# Tuning a nanobody against a PqqD family protein

The surface this nanobody covered on the PqqD family protein from Knoellia sinensis was a largely hydrophobic patch of helices next to a β-strand, with acidic residues around its rim.

Target sequence: MMFRVPDSVAYDVIEADSDHGIGSQAGAAETVYLLSLPDGVPLVLSGMGAILWLLAAEGVTDVASAVASATGESVGSIEPLIRDYLESLVADGLLEHRPV

Starting nanobody (VHH): QVQLQESGGGLVQAGGSLRLTCALSERISSIDSAGWFRQPPGKEREFVASLEVYFGTTHYTDSVKGRFTISRDNAENTLYLQMNSLKTEDTAVYYCAAIRLRRRTSPDEYDYWGQGTQVTVSS

Folding the sequences together gives this model.
Amino acid sequence: MMFRVPDSVAYDVIEADSDHGIGSQAGAAETVYLLSLPDGVPLVLSGMGAILWLLAAEGVTDVASAVASATGESVGSIEPLIRDYLESLVADGLLEHRPV
Amino acid sequence: QVQLQESGGGLVQAGGSLRLTCALSERISSIDSAGWFRQPPGKEREFVASLEVYFGTTHYTDSVKGRFTISRDNAENTLYLQMNSLKTEDTAVYYCAAIRLRRRTSPDEYDYWGQGTQVTVSS
Repeated sequence: MMFRVPDSVAYDVIEADSDHGIGSQAGAAETVYLLSLPDGVPLVLSGMGAILWLLAAEGVTDVASAVASATGESVGSIEPLIRDYLESLVADGLLEHRPV
Repeated sequence: QVQLQESGGGLVQAGGSLRLTCALSERISSIDSAGWFRQPPGKEREFVASLEVYFGTTHYTDSVKGRFTISRDNAENTLYLQMNSLKTEDTAVYYCAAIRLRRRTSPDEYDYWGQGTQVTVSS
């Protein structure tokens, strides 16, 4: 399932301090600020929350496989968690499903 | 809002075992990390164990290493602390805590705490 950022969502990506190596294990250690226009409440994604949203926003077709490779977890163990999280972002209007 | 409900505390003899349960009101898929803290009588609250949900990484304070095990059940939205070989020094109120993957712009490190469950280890 592919995703994209809705036109109504403003975002800014701020590079996180990578002094602990956490970002090097899971990719970029970035913070994502989201705002659903015009009346949304500002939100912050960090750590895995930022990683998952960014992969989805970039149109990565298999987010679970990308994360499993980076973390050493099996796809089967994390795929249901990732799907549930990304669908919750869709439900809240912070992502949308991309037409094929 | 995330709410946390601890259970499983009680009175146990030294050398015994207990399993604490932390029920989450939100899906565990929305949690970055979760853990257990404890407050011994007359002391400050201290870290016991933590679990990073997506990385699977666990951390333990030295005094419980090898005796306590943190785990989770994703289908039940539940975090556990298995406590074996209990000592009188483990007597405390135990708290569950969690950090969400997304939050308001408030800067708290642990966003949500339970009410606590009393563990009493008698000699």

Nothing was measured in the lab, so all structures and binding effects below are computational predictions. A script picked each round's mutations and applied them to the best design so far, called the template. Numbering is sequential along each chain rather than by an antibody scheme, and mutated residues are always the binder's.

## Round 1: L101W

L101 in CDR3 rested against target M48, G49 and Y85. Introducing L101W gave a large decline in predicted binding. No reliable pose emerged, but an indole may simply have been too bulky for this spot between helices.

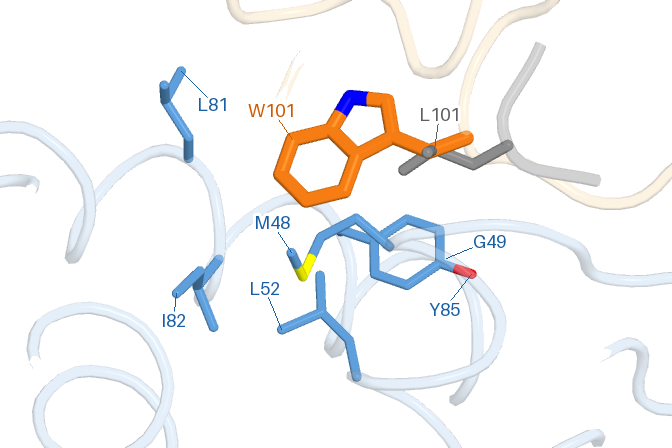
L101W, with the old side chain in gray, the new one in orange and target residues, including M48, G49 and Y85, in blue. The close-ups each come from a single predicted structure, whose polar contacts are dashed; the discussion ignores those that don't recur across predictions.

## Round 2: R102W

R102 in CDR3 lay against target L45 and L89 and formed a salt bridge with D92. The R102W form was predicted to grip about as tightly as the template, which was retained. Tryptophan covered target L43 and L45, so either the salt bridge mattered little or the new packing offset its loss.

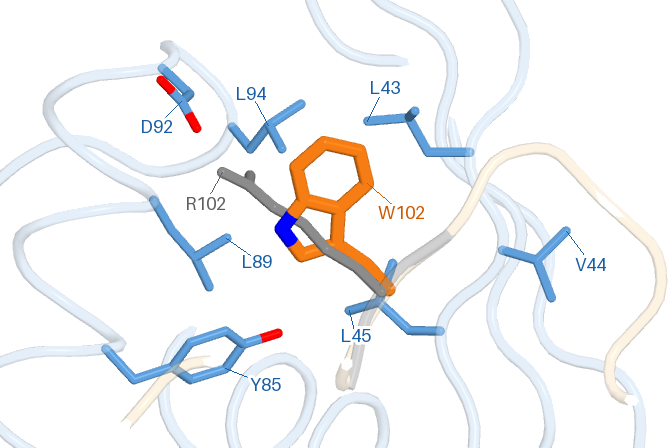
R102W beside target L43, L45, L89 and D92.

## Round 3: V53I/F55L/L101A

In CDR2, V53 grazed target L81 and F55 met M48 and T71, while binder L101 sat between the helices. Binding of this variant was expected to decrease relative to the template. Its pose was uncertain. Alanine may have left leucine's space unfilled, though the three mutations were not separated.

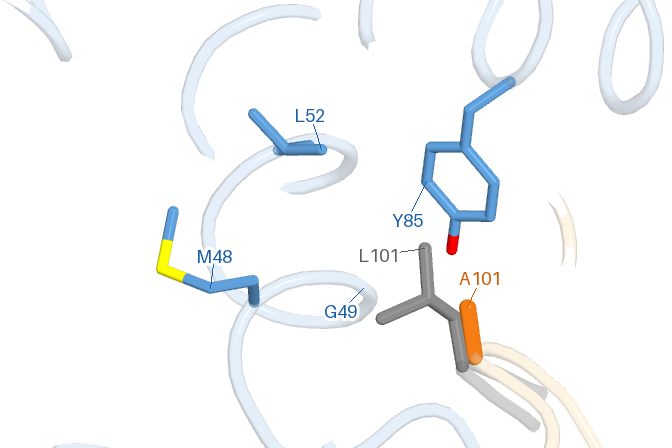
L101A with target M48, G49, L52 and Y85.

## Round 4: V53M/Y54F/L101Y

V53 and L101 changed alongside CDR2's Y54, which nestled among target M48, L52, L81 and I82 and hydrogen-bonded to the L81 backbone. Computed binding came out weaker than for the template. The variant could not be placed confidently, and both the missing hydroxyl at 54 and the ring at 101 were plausible causes.

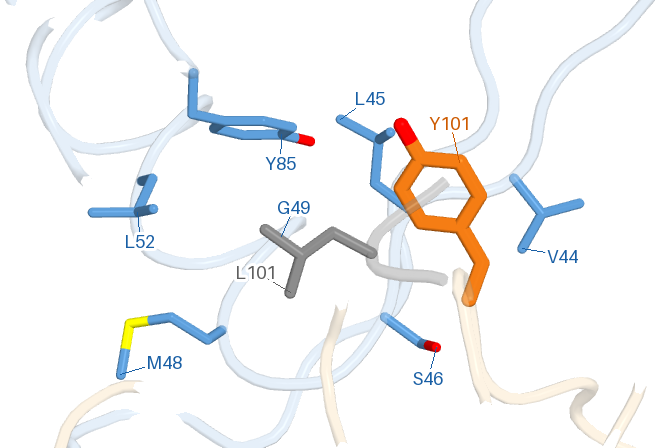
L101Y overlaid on the template's pose, near target M48, G49 and Y85.

## Round 5: S33A/I99E/L101I

S33 in CDR1 and I99 in CDR3 had no lasting target contacts, whereas L101 touched target M48, G49 and Y85. With these mutations, predicted binding weakened sharply, and no dependable pose was found. Isoleucine's β-branch may have fitted poorly, or the other mutations may have disturbed the loops.

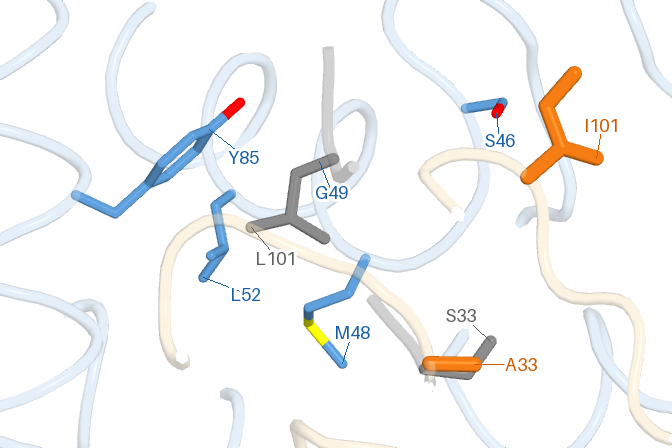
L101I and S33A overlaid on the template's pose, with target S46, M48 and Y85.

## Round 6: Y54T

Y54 spanned target M48, L52, L81 and I82. Putting threonine there brought a decline in modelled binding. The pose was unresolved, but threonine was probably too short either to fill the pocket or to bring its hydroxyl to the target's L81 backbone.

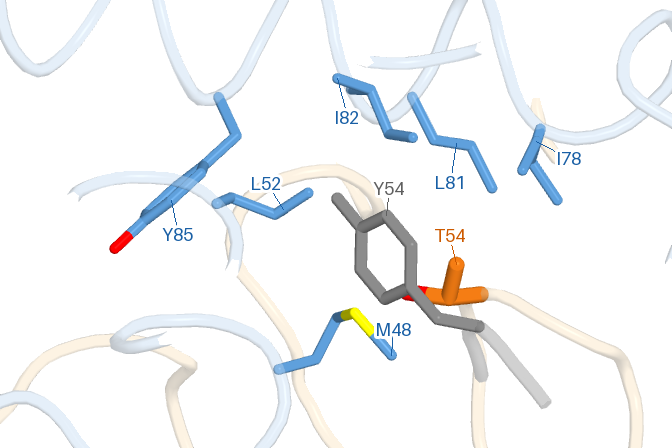
Y54T among target M48, L52, L81 and I82.

## Round 7: D32V/R102V/T105V

D32 in CDR1 brushed target M48, R102 paired with target D92, and T105 in CDR3 skimmed target V44. The triple-valine form was predicted to hold on about as tightly as the template and was not adopted.

V102 met target L43, L45 and Y85, V105 met Y33 and P42, and V32 grazed S46. CDR2 gained packing on target E73 and I78, while binder R103 lost its hydrogen bond to target S46. Added packing may have balanced the lost polar contacts.

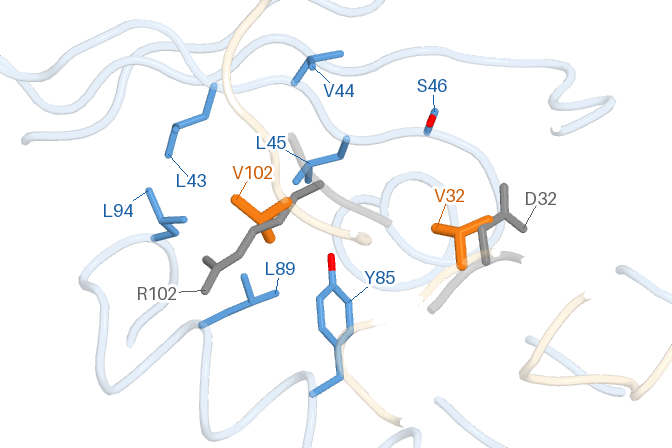
R102V and D32V with target L43, L45, S46 and Y85.

## Round 8: S29V/L101N/R103M

S29 in CDR1 hydrogen-bonded to target D84, L101 occupied its hydrophobic site, and R103 bonded to target S46 and the V44 backbone. For this variant, binding was expected to fall far below the template's. No trustworthy pose resulted. Burying a polar asparagine and removing serine's hydroxyl could each have contributed.

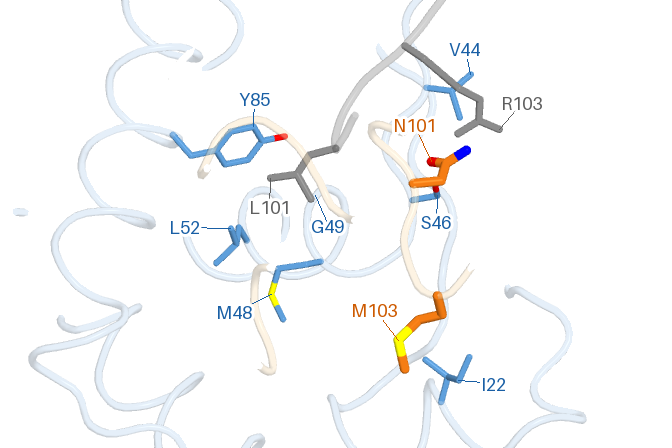
L101N and R103M overlaid on the template's pose, near target V44, S46, M48 and Y85.

## Round 9: L101V

Here the leucine against target M48, G49 and Y85 was shortened on its own. With L101V, predicted binding came out weaker than for the template, and the pose was uncertain. Since tryptophan had also lost ground, the site appeared to select for size and shape as well as hydrophobicity.

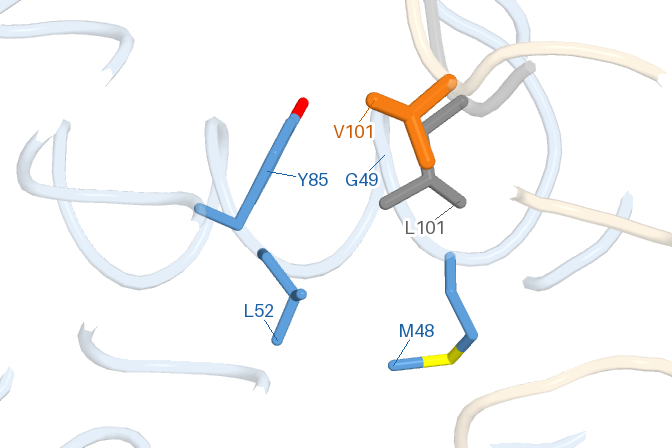
L101V facing target M48, G49, L52 and Y85.

## Round 10: I28L/R102Y/R103V

I28 in CDR1 lightly touched target L81, R102 reached target L45, L89 and D92, and R103 bonded to target V44 and S46. With these mutations, computed binding held steady, and the template stayed.

L28 made no lasting contact, Y102 lay on target L43, L45 and Y85, and CDR2 again picked up E73 and I78. V103 preserved the backbone bond to target V44, which probably explained why arginine was dispensable there.

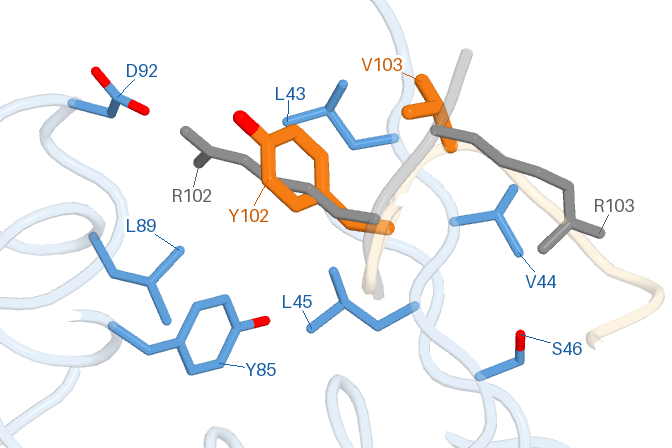
R102Y and R103V along target L43, V44, L45 and Y85.

## Round 11: R102D

This reversed the charge of R102, the salt-bridge partner of target D92. Introducing R102D gave an improvement in predicted binding, and the variant became the template. D102 rested on target L43 and sat close to the like-charged D92, normally an unfavorable arrangement. These contacts did not explain the gain.

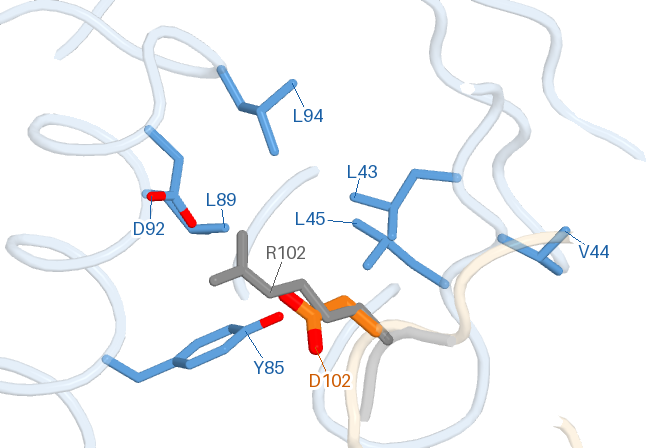
R102D near target L43, L45, Y85 and D92.

## Round 12: R27F/Y54K/D102I

R27 in CDR1 formed a salt bridge with target D84, Y54 filled its helical pocket, and D102 touched target L43. This form was predicted to grip far less tightly and had no well-defined pose. Likely costs included the broken salt bridge and a charged lysine among hydrophobic side chains.

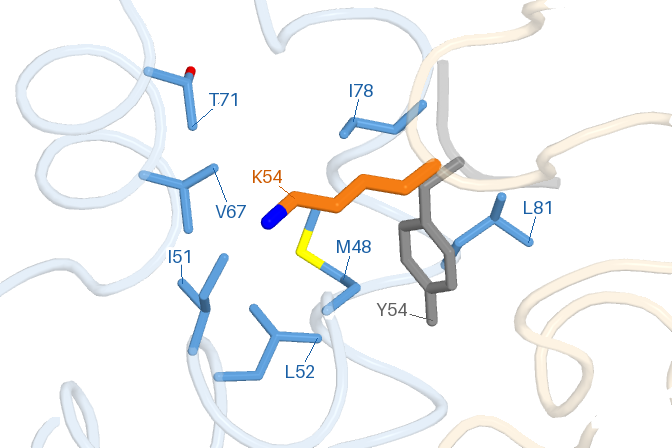
Y54K overlaid on the template's pose, among target M48, L52, I78 and L81.

## Round 13: E52Y

E52 in CDR2 had no persistent contact with the target. With tyrosine there, binding was expected to decrease relative to the template. Y52 made no persistent contact either, so the interface offered no explanation.

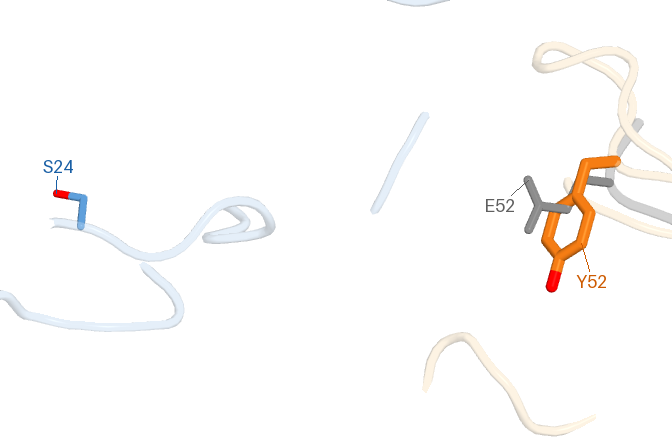
E52Y with target S24.

## Round 14: Y54M/F55R/L101W

Y54, F55 and L101 all touched target M48, with F55 now also reaching E73 and I78. Modelled binding came out far weaker than for the template, without a reliable pose. L101W had been very costly alone and may have accounted for much of this.

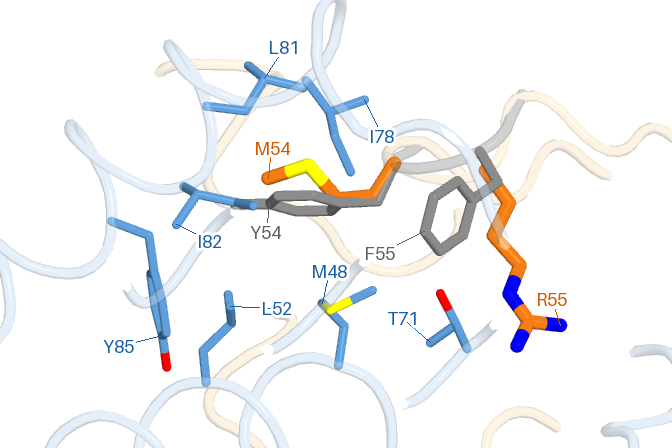
Y54M and F55R overlaid on the template's pose, near target M48, T71, I78 and L81.

## Round 15: R103G

R103 hydrogen-bonded to target S46 and paired backbone to backbone with V44. With R103G, predicted binding held steady, and the template was unchanged. Glycine kept only the V44 bond, suggesting that the main chain did the useful work here.

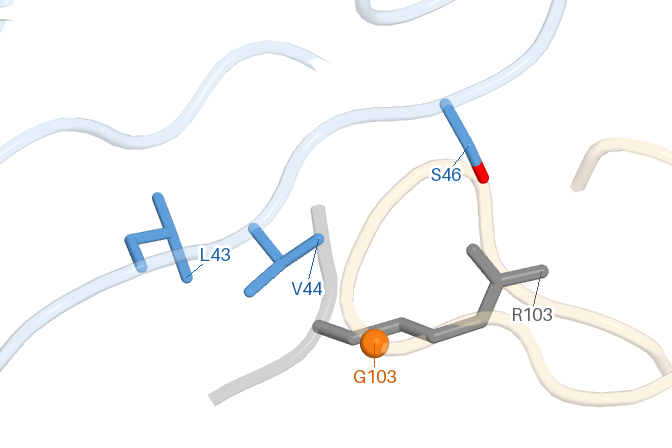
R103G beside target L43, V44 and S46.

## Round 16: G35R/E52Y/G56S

Neither G35 in CDR1 nor E52 and G56 in CDR2 had a stable target contact. Introducing all three mutations improved computed binding, and they were carried forward.

S56 hydrogen-bonded to target E73 through both backbone and side chain, while R35 and Y52 made no steady contact. Elsewhere, D102 gained a hydrogen bond to target Y85, and V53 and R103 settled against target L81 and V44, respectively. Serine's donors suit a carboxylate and offered the simplest explanation, especially as E52Y alone had hurt, but G56S was never isolated.

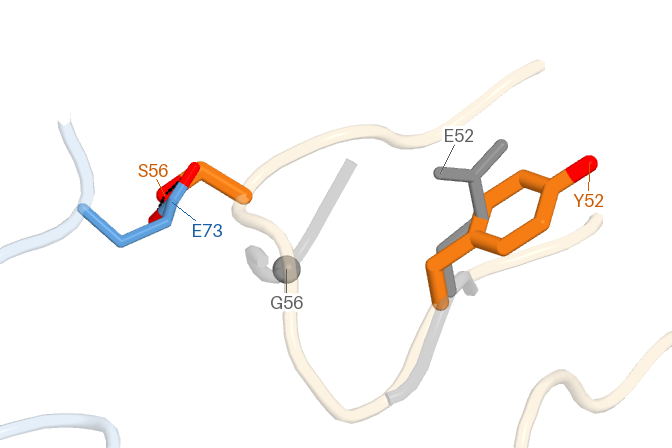
G56S and E52Y with target E73, the previous binder overlaid on the new pose.

## Round 17: S29L/Y54F/D102N

S29, Y54 and D102 hydrogen-bonded to target D84, the L81 backbone and Y85, respectively. The mutated form was predicted to grip much less tightly.

The binder shifted, and all three bonds disappeared, as did the salt bridge from R27 to target D84. F54 still contacted target M48, I78 and L81, but L29 and N102 made only glancing contacts. New interactions with target I51 and the M48 backbone apparently could not compensate. The lost bonds may together have held the binder in register.

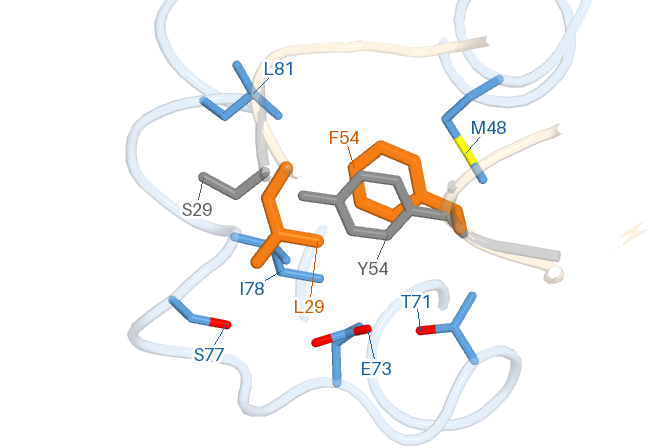
Y54F and S29L near target M48, E73, I78 and L81, the previous binder overlaid on the new pose.

## Round 18: F55L/R104P/P107A

F55 lay against target M48, T71 and E73. In CDR3, R104 touched target L43 and formed a salt bridge with D92, while P107 had no regular contact. Binding of this variant was expected to increase, and it became the template.

L55 kept target T71 and E73, and P104 kept L43 without the salt bridge. D102 lost its contact with target L43, but T105 gained packing on target Y33 and P42 and a backbone bond to P42. Proline may have shaped CDR3 to follow the strand, although no single mutation could be credited.

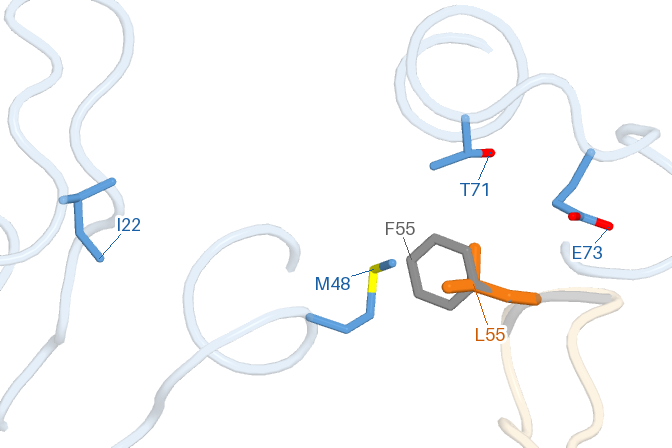
F55L beside target M48, T71 and E73.

## Round 19: I28L/Y54H/D102N

I28 grazed target L81, Y54 sat in its pocket, and D102 touched target L45 and bonded to Y85. Predicted binding came out far weaker than for the template, with no convincing pose. The smaller, more polar histidine probably suited the pocket poorly, though the other mutations may have contributed.

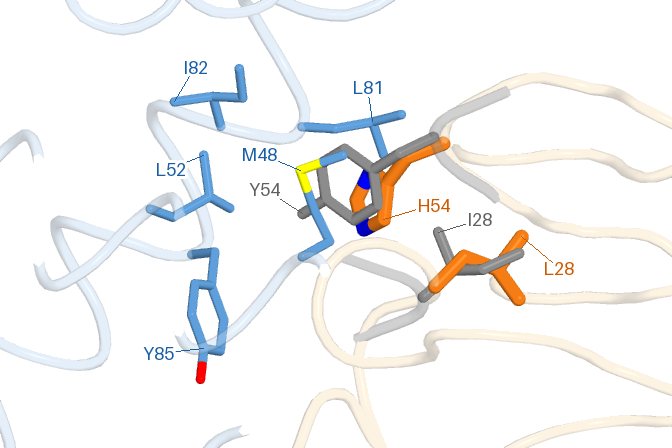
Y54H and I28L overlaid on the template's pose, near target M48, L52, L81 and I82.

## The resulting design

The best design came from round 18 and carried G35R/E52Y/F55L/G56S/R102D/R104P/P107A. It was predicted to bind far better than the starting nanobody, with a confidently modelled interface.

Final sequence: QVQLQESGGGLVQAGGSLRLTCALSERISSIDSARWFRQPPGKEREFVASLYVYLSTTHYTDSVKGRFTISRDNAENTLYLQMNSLKTEDTAVYYCAAIRLDRPTSADEYDYWGQGTQVTVSS

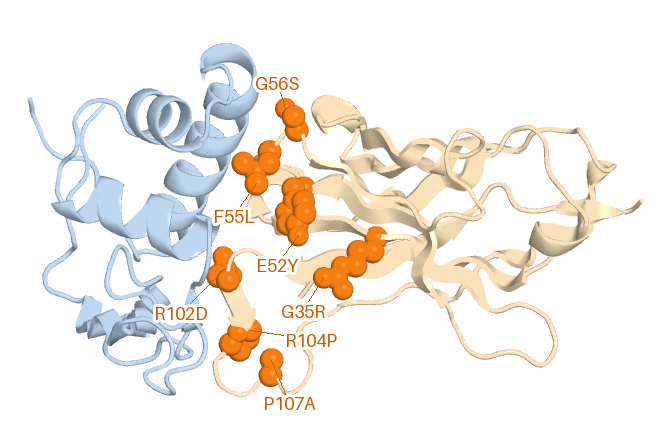
The whole final complex, with the target in pale blue, the binder in pale orange and side chains that differ from the start as orange spheres.

## What this target wants from a binder

The predictions favored two anchors on the helices: leucine at 101 against target M48, G49 and Y85, and tyrosine at 54, with its ring among M48, L52, L81 and I82 and a hydrogen bond to the L81 backbone. Every variant that altered either fared worse, although only L101W, L101V and Y54T were tested alone.

At the acidic rim, the favored design placed R27 and S29 against target D84, and L55 and a hydrogen-bonding S56 against E73. Along the strand, it used backbone bonds from 103 and 105 to target V44 and P42, with proline between them. The side chain at 103 seemed to matter little. Position 102 tolerated aromatic and aliphatic residues but did best as aspartate, and salt bridges to target D92 appeared dispensable.

The predictions argued against resizing either anchor, putting charged or more polar residues into their pockets, and giving up several hydrogen bonds to the helices at once.